The binder covered one face of the tail terminator from Methyloversatilis, a surface made of β-strands and the loops around them. The sequence shown may be a single domain of that protein.

Target sequence: MSRARIRKLFESRLKNWADSETPAVPIAWENTNFDPPKGQPWMRCTLIPADTESEYVEGADRRYVGVLALNLFVPRGQGAGPAEAIVAELEALFPANLTLTDSGFTVRTTTPLSAGRADPEPDVFGVPMSLRYYAQT

Starting binder, a 63-residue minibinder: NKLVKLNIKLISEDKDGKYKKYRFTLYYLDKGKLKKYRFEQDGFVSERFARRFLETVIKHLLQ

This is the structural model for those sequences.
């Protein structure tokens, strides 16, 4: 299924980045059990498919448009620097026009990853981030 | 596309009440016609964070 291939491509790229961090950044993947860690950054990763009728042809090509959403949560009380550093790395990881390919299947980012307003919660600062993607079979 | 109205509705909570699932409904104008887009997402610590999340994704969903 093309949605599963889109998910695999984005999640693999994000996981490789997260595992290479020091310390590694835990990720809550969609529809999995996850215990958020205390005292360290962690993220939630989701895919939001969008409806599209552009360039749809019966029995020929399918177009898949949607949003990759990353919610970053960092511990309170450490200033803005740690969250800003992670956000900057993620913005570099997912620029506009990024092309991800698996066996001839291609997904492309049509916007850069961008961050919204940080949200101070009781225990964490949350930073929502998102990008738009496009894939065609 | 121009956003006309949005609605955020709590659907459920996990067993601990820490993480919430919301339904998002967007009403927007597409070439003068009123249209609706609806989706659900879980993993939100609060409605306030869900709104900030929605602010980041609206621009991508409404082209």
């Amino acid at each position: 299924m093309s949605r599963a291939r889109i998910r695999k491509l984005f999640e693999s790229r994000l996981k490789n980045w997260a595992d290479s961090e020091t310390p590694a950044v835990p990720i809550a993947w969609e529809n999995t059990n996850f215990d958020p860690p205390k005292g360290q950054p962690w993220m939630r990763c989701t895919l939001i498919p969008a409806d599209t009728e552009s360039e749809y042809v019966e029995g020929a090509d399918r177009r898949y448009v949607g949003v990759l959403a990353l919610n970053l949560f960092v511990p309170r009380g450490q200033g803005a620097g740690p969250a800003e550093a992670i956000v900057a790395e993620l913005e570099a990881l997912f620029p506009a026009n990024l092309t991800l390919t698996d066996s001839g299947f291609t997904v492309r980012t049509t916007t850069p990853l961008s961050a919204g307003r940080a949200d101070p919660e009781p225990d964490v600062f949350g930073v929502p981030m998102s990008l738009r993607y496009y894939a065609q079979t | 596309n121009k956003l006309v109205k949005l609605n955020i509705k709590l659907i459920s909570e996990d067993k601990d009440g820490k993480y919430k699932k919301y339904r998002f409904t967007l009403y927007y104008l597409d070439k003068g016609k009123l249209k609706k887009y609806r989706f659900e997402q879980d993993g939100f610590v609060s409605e306030r964070f869900a709104r900030r999340f929605l602010e980041t994704v609206i621009k991508h969903l409404l082209q």

The target's strands presented Trp42, Ile48, Val67, Phe73 and Pro128, among others, and a neighbouring loop carried Arg117, Asp119 and Glu121. All structures and effects on binding described here came from computation, not experiment. Each variant put one mutation into the parent sequence, meaning the best design up to that point, and was compared with it.

## Variant 1: binder Tyr19

With tyrosine 19 to tryptophan introduced, the predicted affinity of the binder rose sharply. The loop tyrosine had rested against the target's Pro36 and Trp42. Tryptophan kept those partners and also reached Phe73, so its larger ring probably covered this nonpolar patch more fully. This variant became the parent sequence.

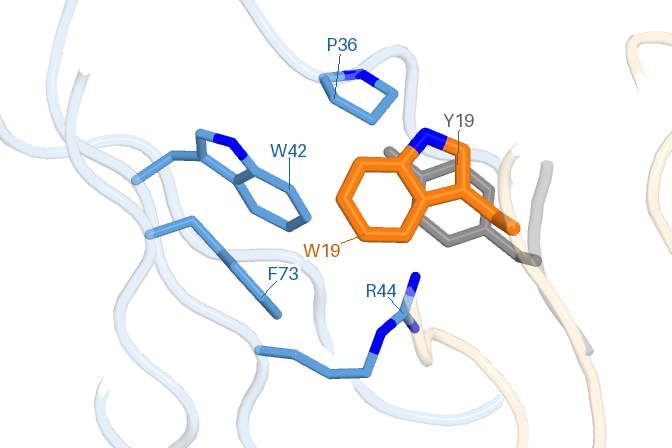
Tyrosine 19 to tryptophan near target Pro36, Trp42, Arg44 and Phe73, with the old side chain gray, the new one orange and target residues blue. The close-ups each come from a single predicted structure, whose polar contacts are dashed; the description keeps to bonds found in a majority of the models.

## Variant 2: binder Phe49

The computed effect of phenylalanine 49 to threonine was highly unfavorable for binding. From the binder's helix, the ring had lain against the target's Asn71, Phe73, Asp119 and Gly126 through Pro128. With threonine, the binder could not be placed reliably. A small polar side chain presumably left too much of this site unfilled, and Phe49 stayed.

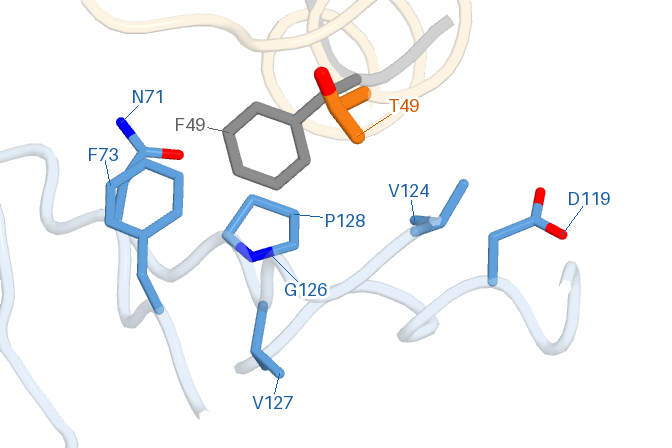
Phenylalanine 49 to threonine, with target Asn71, Phe73, Asp119 and Pro128.

## Variant 3: binder Thr56

Threonine 56 to asparagine was a probable improvement in modelled binding. This helix threonine had touched the target's Pro128 and made a backbone hydrogen bond to Ser130. Asparagine kept that bond, hydrogen-bonded further with Ser130 and the backbone of Ser114, and met Gly116 and Met129. Its greater reach may have let it span the gap between the target's strand and loop. The mutation joined Trp19 in the parent sequence.

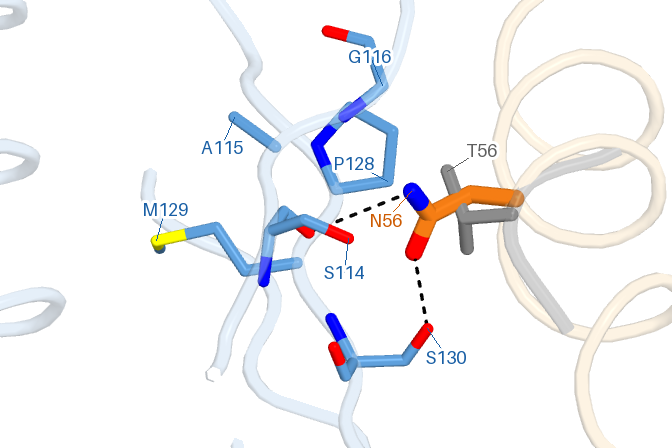
Threonine 56 to asparagine, with target Ser114, Gly116, Pro128, Met129 and Ser130.

## Variant 4: binder Arg48

When it came to arginine 48 to tyrosine, predicted binding got much worse. The helix arginine had formed salt bridges with the target's Asp119 and Glu121 and a hydrogen bond to the backbone of Pro120. Tyrosine engaged only Asp119, and the binder's Phe49 lost contact with that residue. This acidic loop seemed to need a positive partner, so arginine was retained.

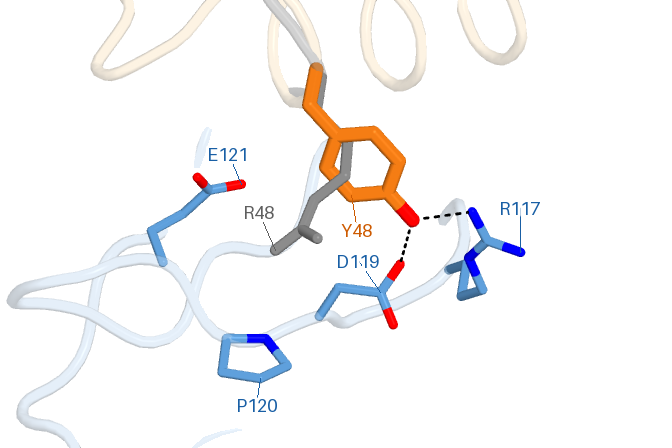
Arginine 48 to tyrosine, with target Asp119, Pro120 and Glu121.

## Variant 5: binder Lys59

Lysine 59 to glutamate was expected to leave the complex about as stable as before. The helix lysine had hydrogen-bonded to the target's Ser114, whereas glutamate found no lasting partner. That bond was apparently worth little, as is common where water can substitute. The parent sequence kept lysine.

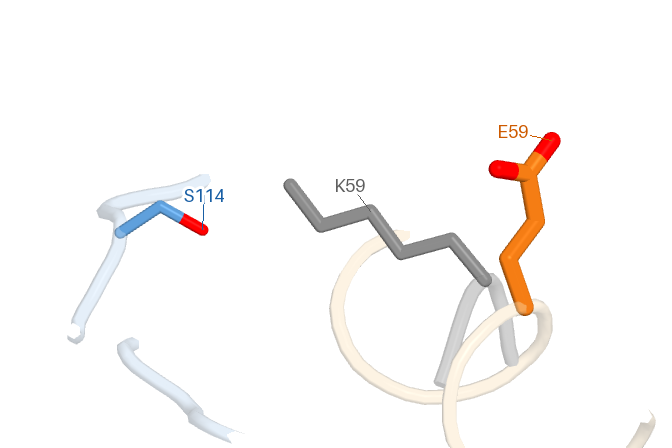
Lysine 59 to glutamate, with target Ser114.

## Variant 6: binder Asp42

With aspartate 42 to tyrosine in place, modelled affinity held steady. The loop aspartate's salt bridge to the target's Arg44 gave way to a ring lying against the same arginine. One interaction may have made up for the other, although contacts with the target's Asp119 also shifted. The mutation was not adopted.

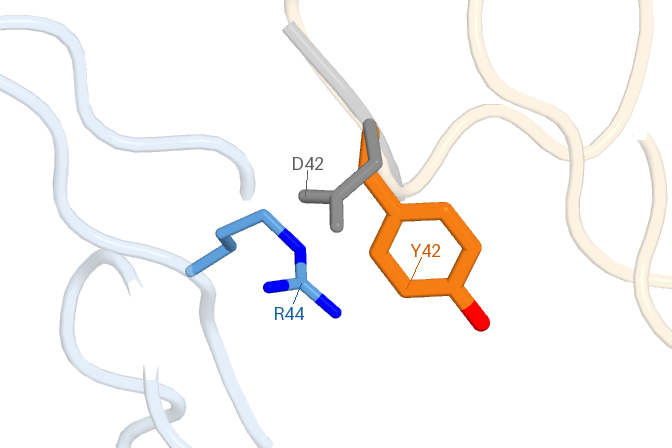
Aspartate 42 to tyrosine, with target Arg44.

## Variant 7: binder Ser46

Serine 46 to arginine was predicted to be very unfavorable for binding. Serine, in the loop just before the helix, had hydrogen-bonded to the target's Glu121. Arginine made a salt bridge with that glutamate, while the binder's Arg52 lost its hold on the target's Ala118. The new charge pair looked attractive, so the contacts did not readily explain so large a drop. A long side chain may have fitted poorly here, and serine stayed.

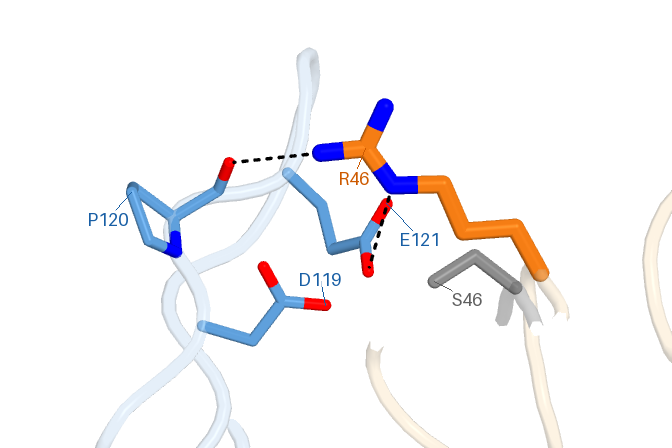
Serine 46 to arginine, with target Asp119, Pro120 and Glu121.

## Variant 8: binder Gln63

Glutamine 63 to alanine was a probable wash in computed binding. Both versions of the binder's last residue touched the target's Arg132, which suggested that the glutamine's amide added little. The parent sequence was unchanged.

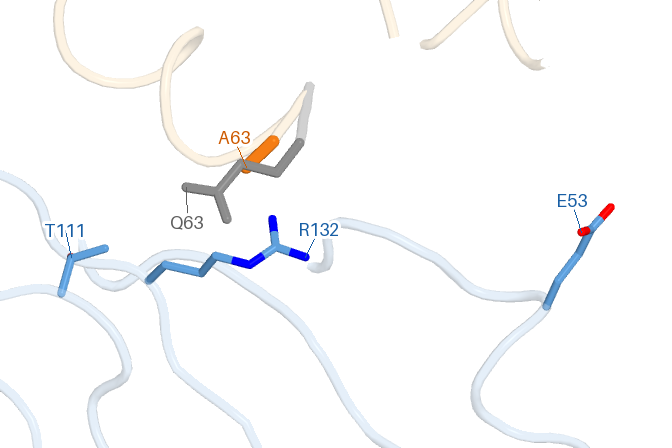
Glutamine 63 to alanine, with target Glu53, Thr111 and Arg132.

## Variant 9: binder Ser46

As for serine 46 to glutamate, predicted binding got far worse. In place of the serine's hydrogen bond to the target's Glu121, this put an acid beside an acidic loop, and no dependable binding arrangement emerged. Repulsion may have contributed, but arginine had also fared badly, so a need for a small, uncharged residue fitted both results better. Serine was again retained.

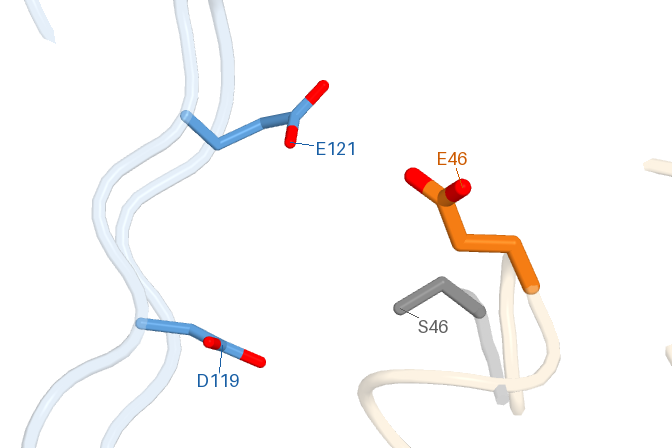
Serine 46 to glutamate, with target Asp119 and Glu121.

## Variant 10: binder Phe53

Phenylalanine 53 to threonine was expected to weaken the complex. The helix phenylalanine had leaned on the target's Ile48, while threonine only grazed Asn71 and Pro128. Losing a large nonpolar side chain over the strands was the likely cost, and the mutation was dropped.

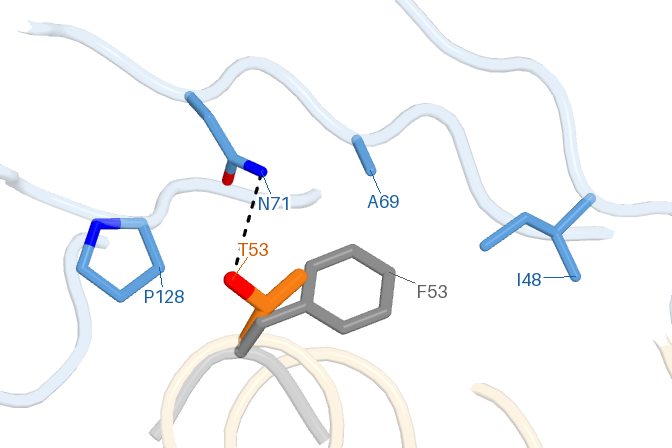
Phenylalanine 53 to threonine, with target Ile48, Ala69, Asn71 and Pro128.

## Variant 11: binder Gly43

Once glycine 43 to tyrosine was introduced, predicted affinity rose. The loop glycine had only skimmed the target's Arg44 and Phe73. Tyrosine settled against Ala28, Phe34, Pro36, Trp42 and Arg44 and hydrogen-bonded to the backbone of Phe34. It appeared to fill unused space on the patch that the binder's Trp19 also touched. It was carried into the parent sequence alongside Trp19 and Asn56.

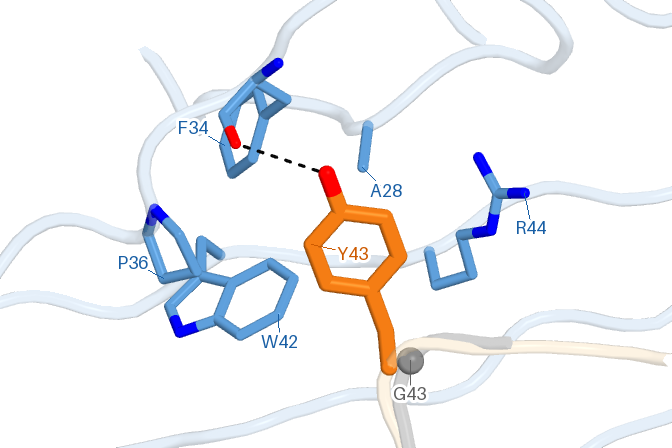
Glycine 43 to tyrosine, with target Ala28, Phe34, Pro36, Trp42 and Arg44.

## Variant 12: binder Gln41

The modelled effect of glutamine 41 to glutamate was neutral for binding. Both versions of this strand residue touched and hydrogen-bonded to the target's Thr46. Glutamate added a salt bridge to Arg44, but the binder's Asp42 lost its own, so the new bridge probably just replaced the old. Glutamine stayed.

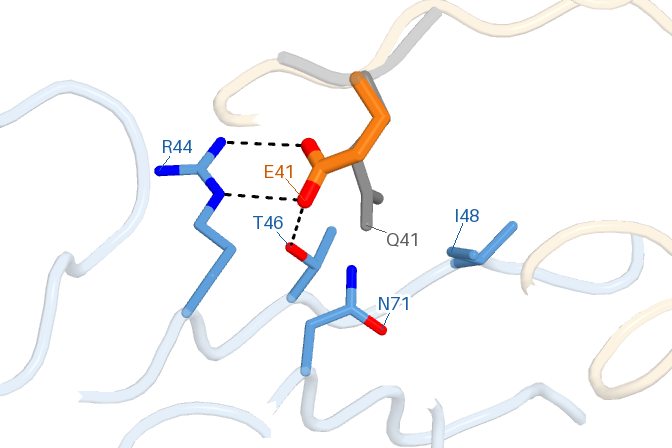
Glutamine 41 to glutamate, with target Arg44, Thr46, Ile48 and Asn71.

## Variant 13: binder Arg52

Arginine 52 to leucine was a likely wash for predicted affinity. The helix arginine had hydrogen-bonded to the backbone of the target's Ala118 but sat near the like charge of Arg117. Leucine still lay against Arg117 and Asp119, with neither the bond nor the repulsion, and those changes may have cancelled. It was not carried forward.

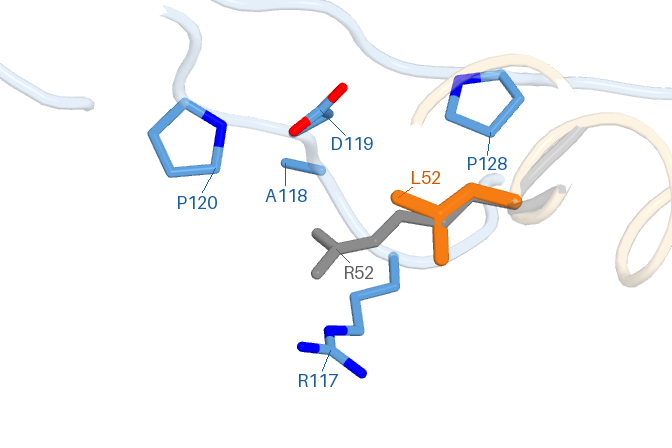
Arginine 52 to leucine, with target Arg117, Ala118 and Asp119.

## Variant 14: binder Glu13

With glutamate 13 to glutamine, computed binding stayed about where it was. Neither residue, on the binder's first strand, made a persistent contact with the target, so the charge there seemed unimportant. The parent sequence kept glutamate.

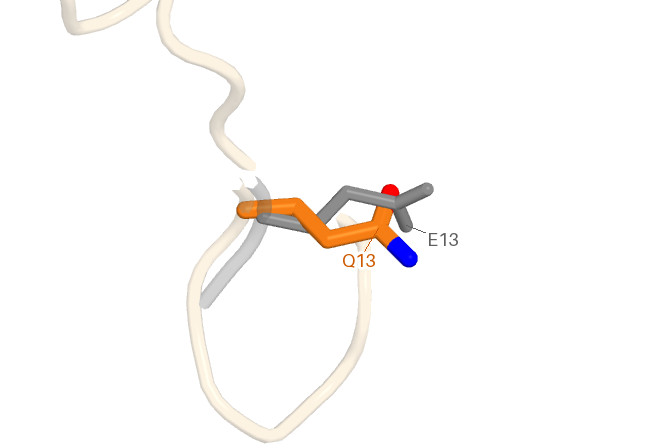
Glutamate 13 to glutamine, with no target residue near enough to draw.

## Variant 15: binder Val45

Valine 45 to proline was expected to leave the strength of the complex essentially unchanged. The loop valine had touched the target's Glu121 and Val124, and proline touched Glu121 and Phe73. Either compact nonpolar residue appeared to serve, even though the binder's Phe49 and Arg52 lost some contact with the target's loop. Valine was retained.

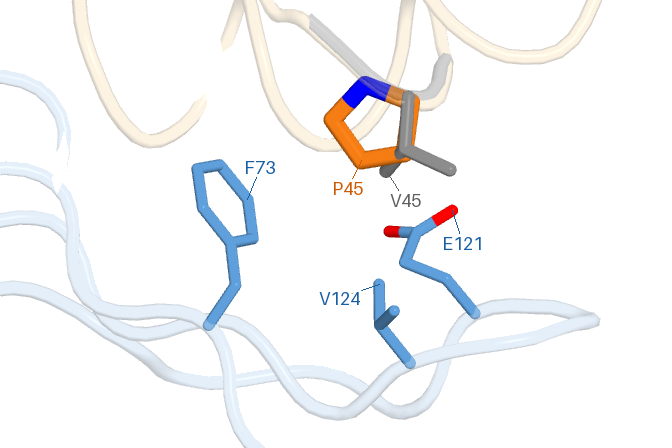
Valine 45 to proline, with target Phe73, Glu121 and Val124.

## Variant 16: binder Asn56

After asparagine 56 to isoleucine, predicted affinity held about level. Isoleucine gave up the amide's hydrogen bonds but lay against the target's Ser114, Pro128 and Ser130 and kept the backbone bond to Ser130. Both residues reached Ser114, which the original threonine had not, so filling this space may have mattered more than polarity. Asparagine stayed.

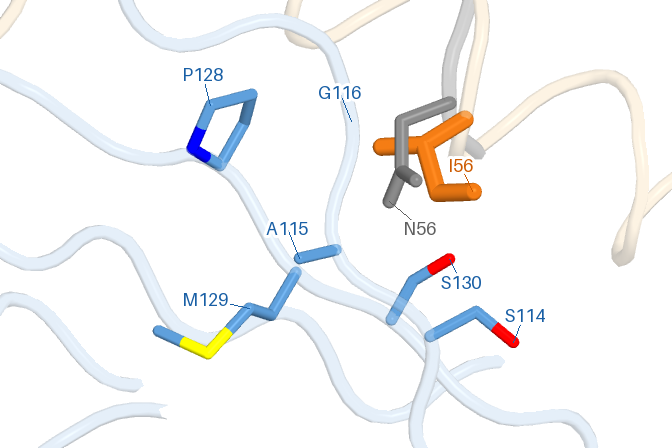
Asparagine 56 to isoleucine, with target Ser114, Gly116, Pro128 and Ser130.

## Variant 17: binder Phe53

The computed effect of phenylalanine 53 to lysine was strongly unfavorable for binding. Lysine lost the contact with the target's Ile48 and lay against Asn71 and Pro128 instead. Like threonine, it removed the nonpolar ring. It also brought an unpaired charge into the interface, which could account for the larger loss. Phenylalanine was kept.

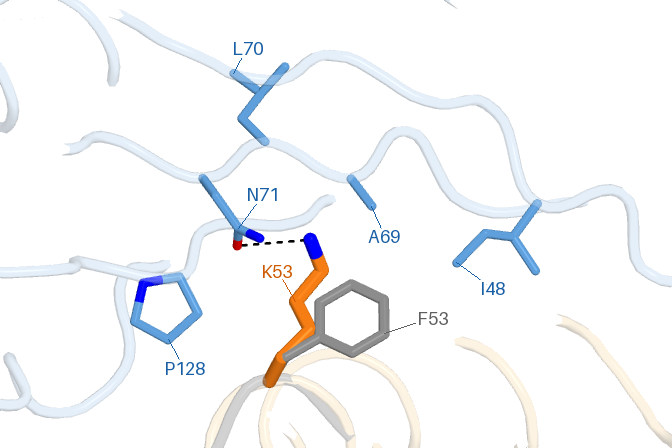
Phenylalanine 53 to lysine, with target Ile48, Ala69, Asn71 and Pro128.

## Variant 18: binder Val57

Valine 57 to asparagine was a probable severe impairment of modelled binding. The helix valine had sat against the target's Val67, whereas asparagine only brushed Ile48, Val67, Ala69 and Ser130. An amide without hydrogen-bond partners was presumably costly on this mostly nonpolar surface, and the mutation was set aside.

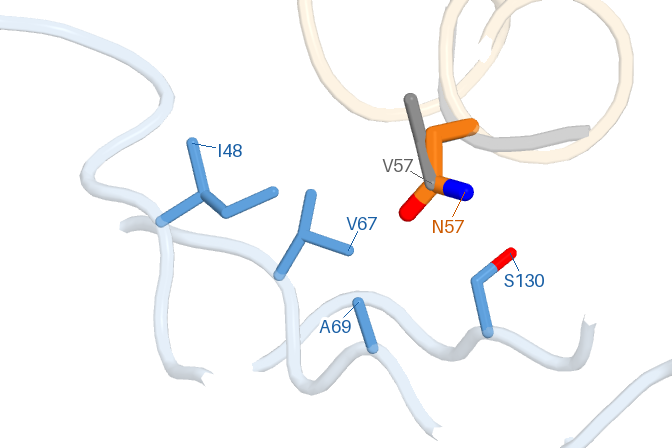
Valine 57 to asparagine, with target Ile48, Val67, Ala69 and Ser130.

## The resulting design

The best design was variant 11, which combined tyrosine 19 to tryptophan, threonine 56 to asparagine and glycine 43 to tyrosine. It was predicted to bind far better than the starting binder, and its interface was modelled with confidence.

Final sequence: NKLVKLNIKLISEDKDGKWKKYRFTLYYLDKGKLKKYRFEQDYFVSERFARRFLENVIKHLLQ

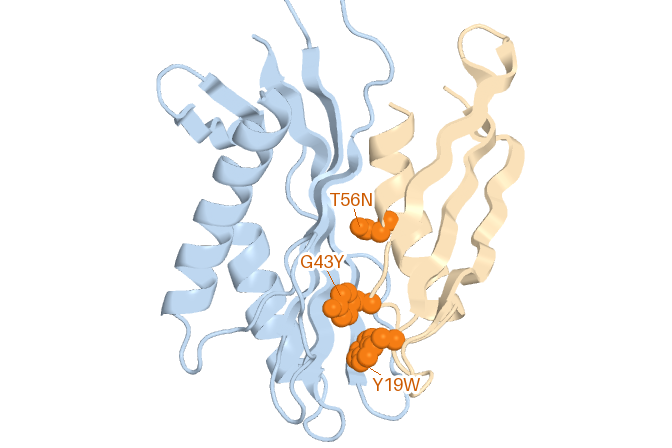
The whole final complex, with the target pale blue, the binder pale orange and the side chains that differ from the start as orange spheres.

## What the predictions favored

Across the target's strands, the predictions favored nonpolar side chains on the binder's helix: Phe49 against the target's Phe73 and Pro128, Phe53 against Ile48, and Val57 against Val67. Every polar or charged replacement tried at these positions lowered predicted binding. The patch around the target's Pro36 and Trp42 rewarded large aromatic residues, namely the binder's Trp19 and Tyr43.

At the target's acidic Asp119 and Glu121, the models preferred a positive arginine at binder position 48 and a small, uncharged serine at 46, where long side chains of either charge were to be avoided. Binder position 56 did best with a side chain that reached from the target's Ser130 to Ser114, whether asparagine or isoleucine.

Binder positions 13, 41, 42, 45, 52, 59 and 63 tolerated the one substitution tried at each. No variant that introduced a salt bridge improved predicted binding, and the gains came from larger side chains that appeared to fill open space at the interface.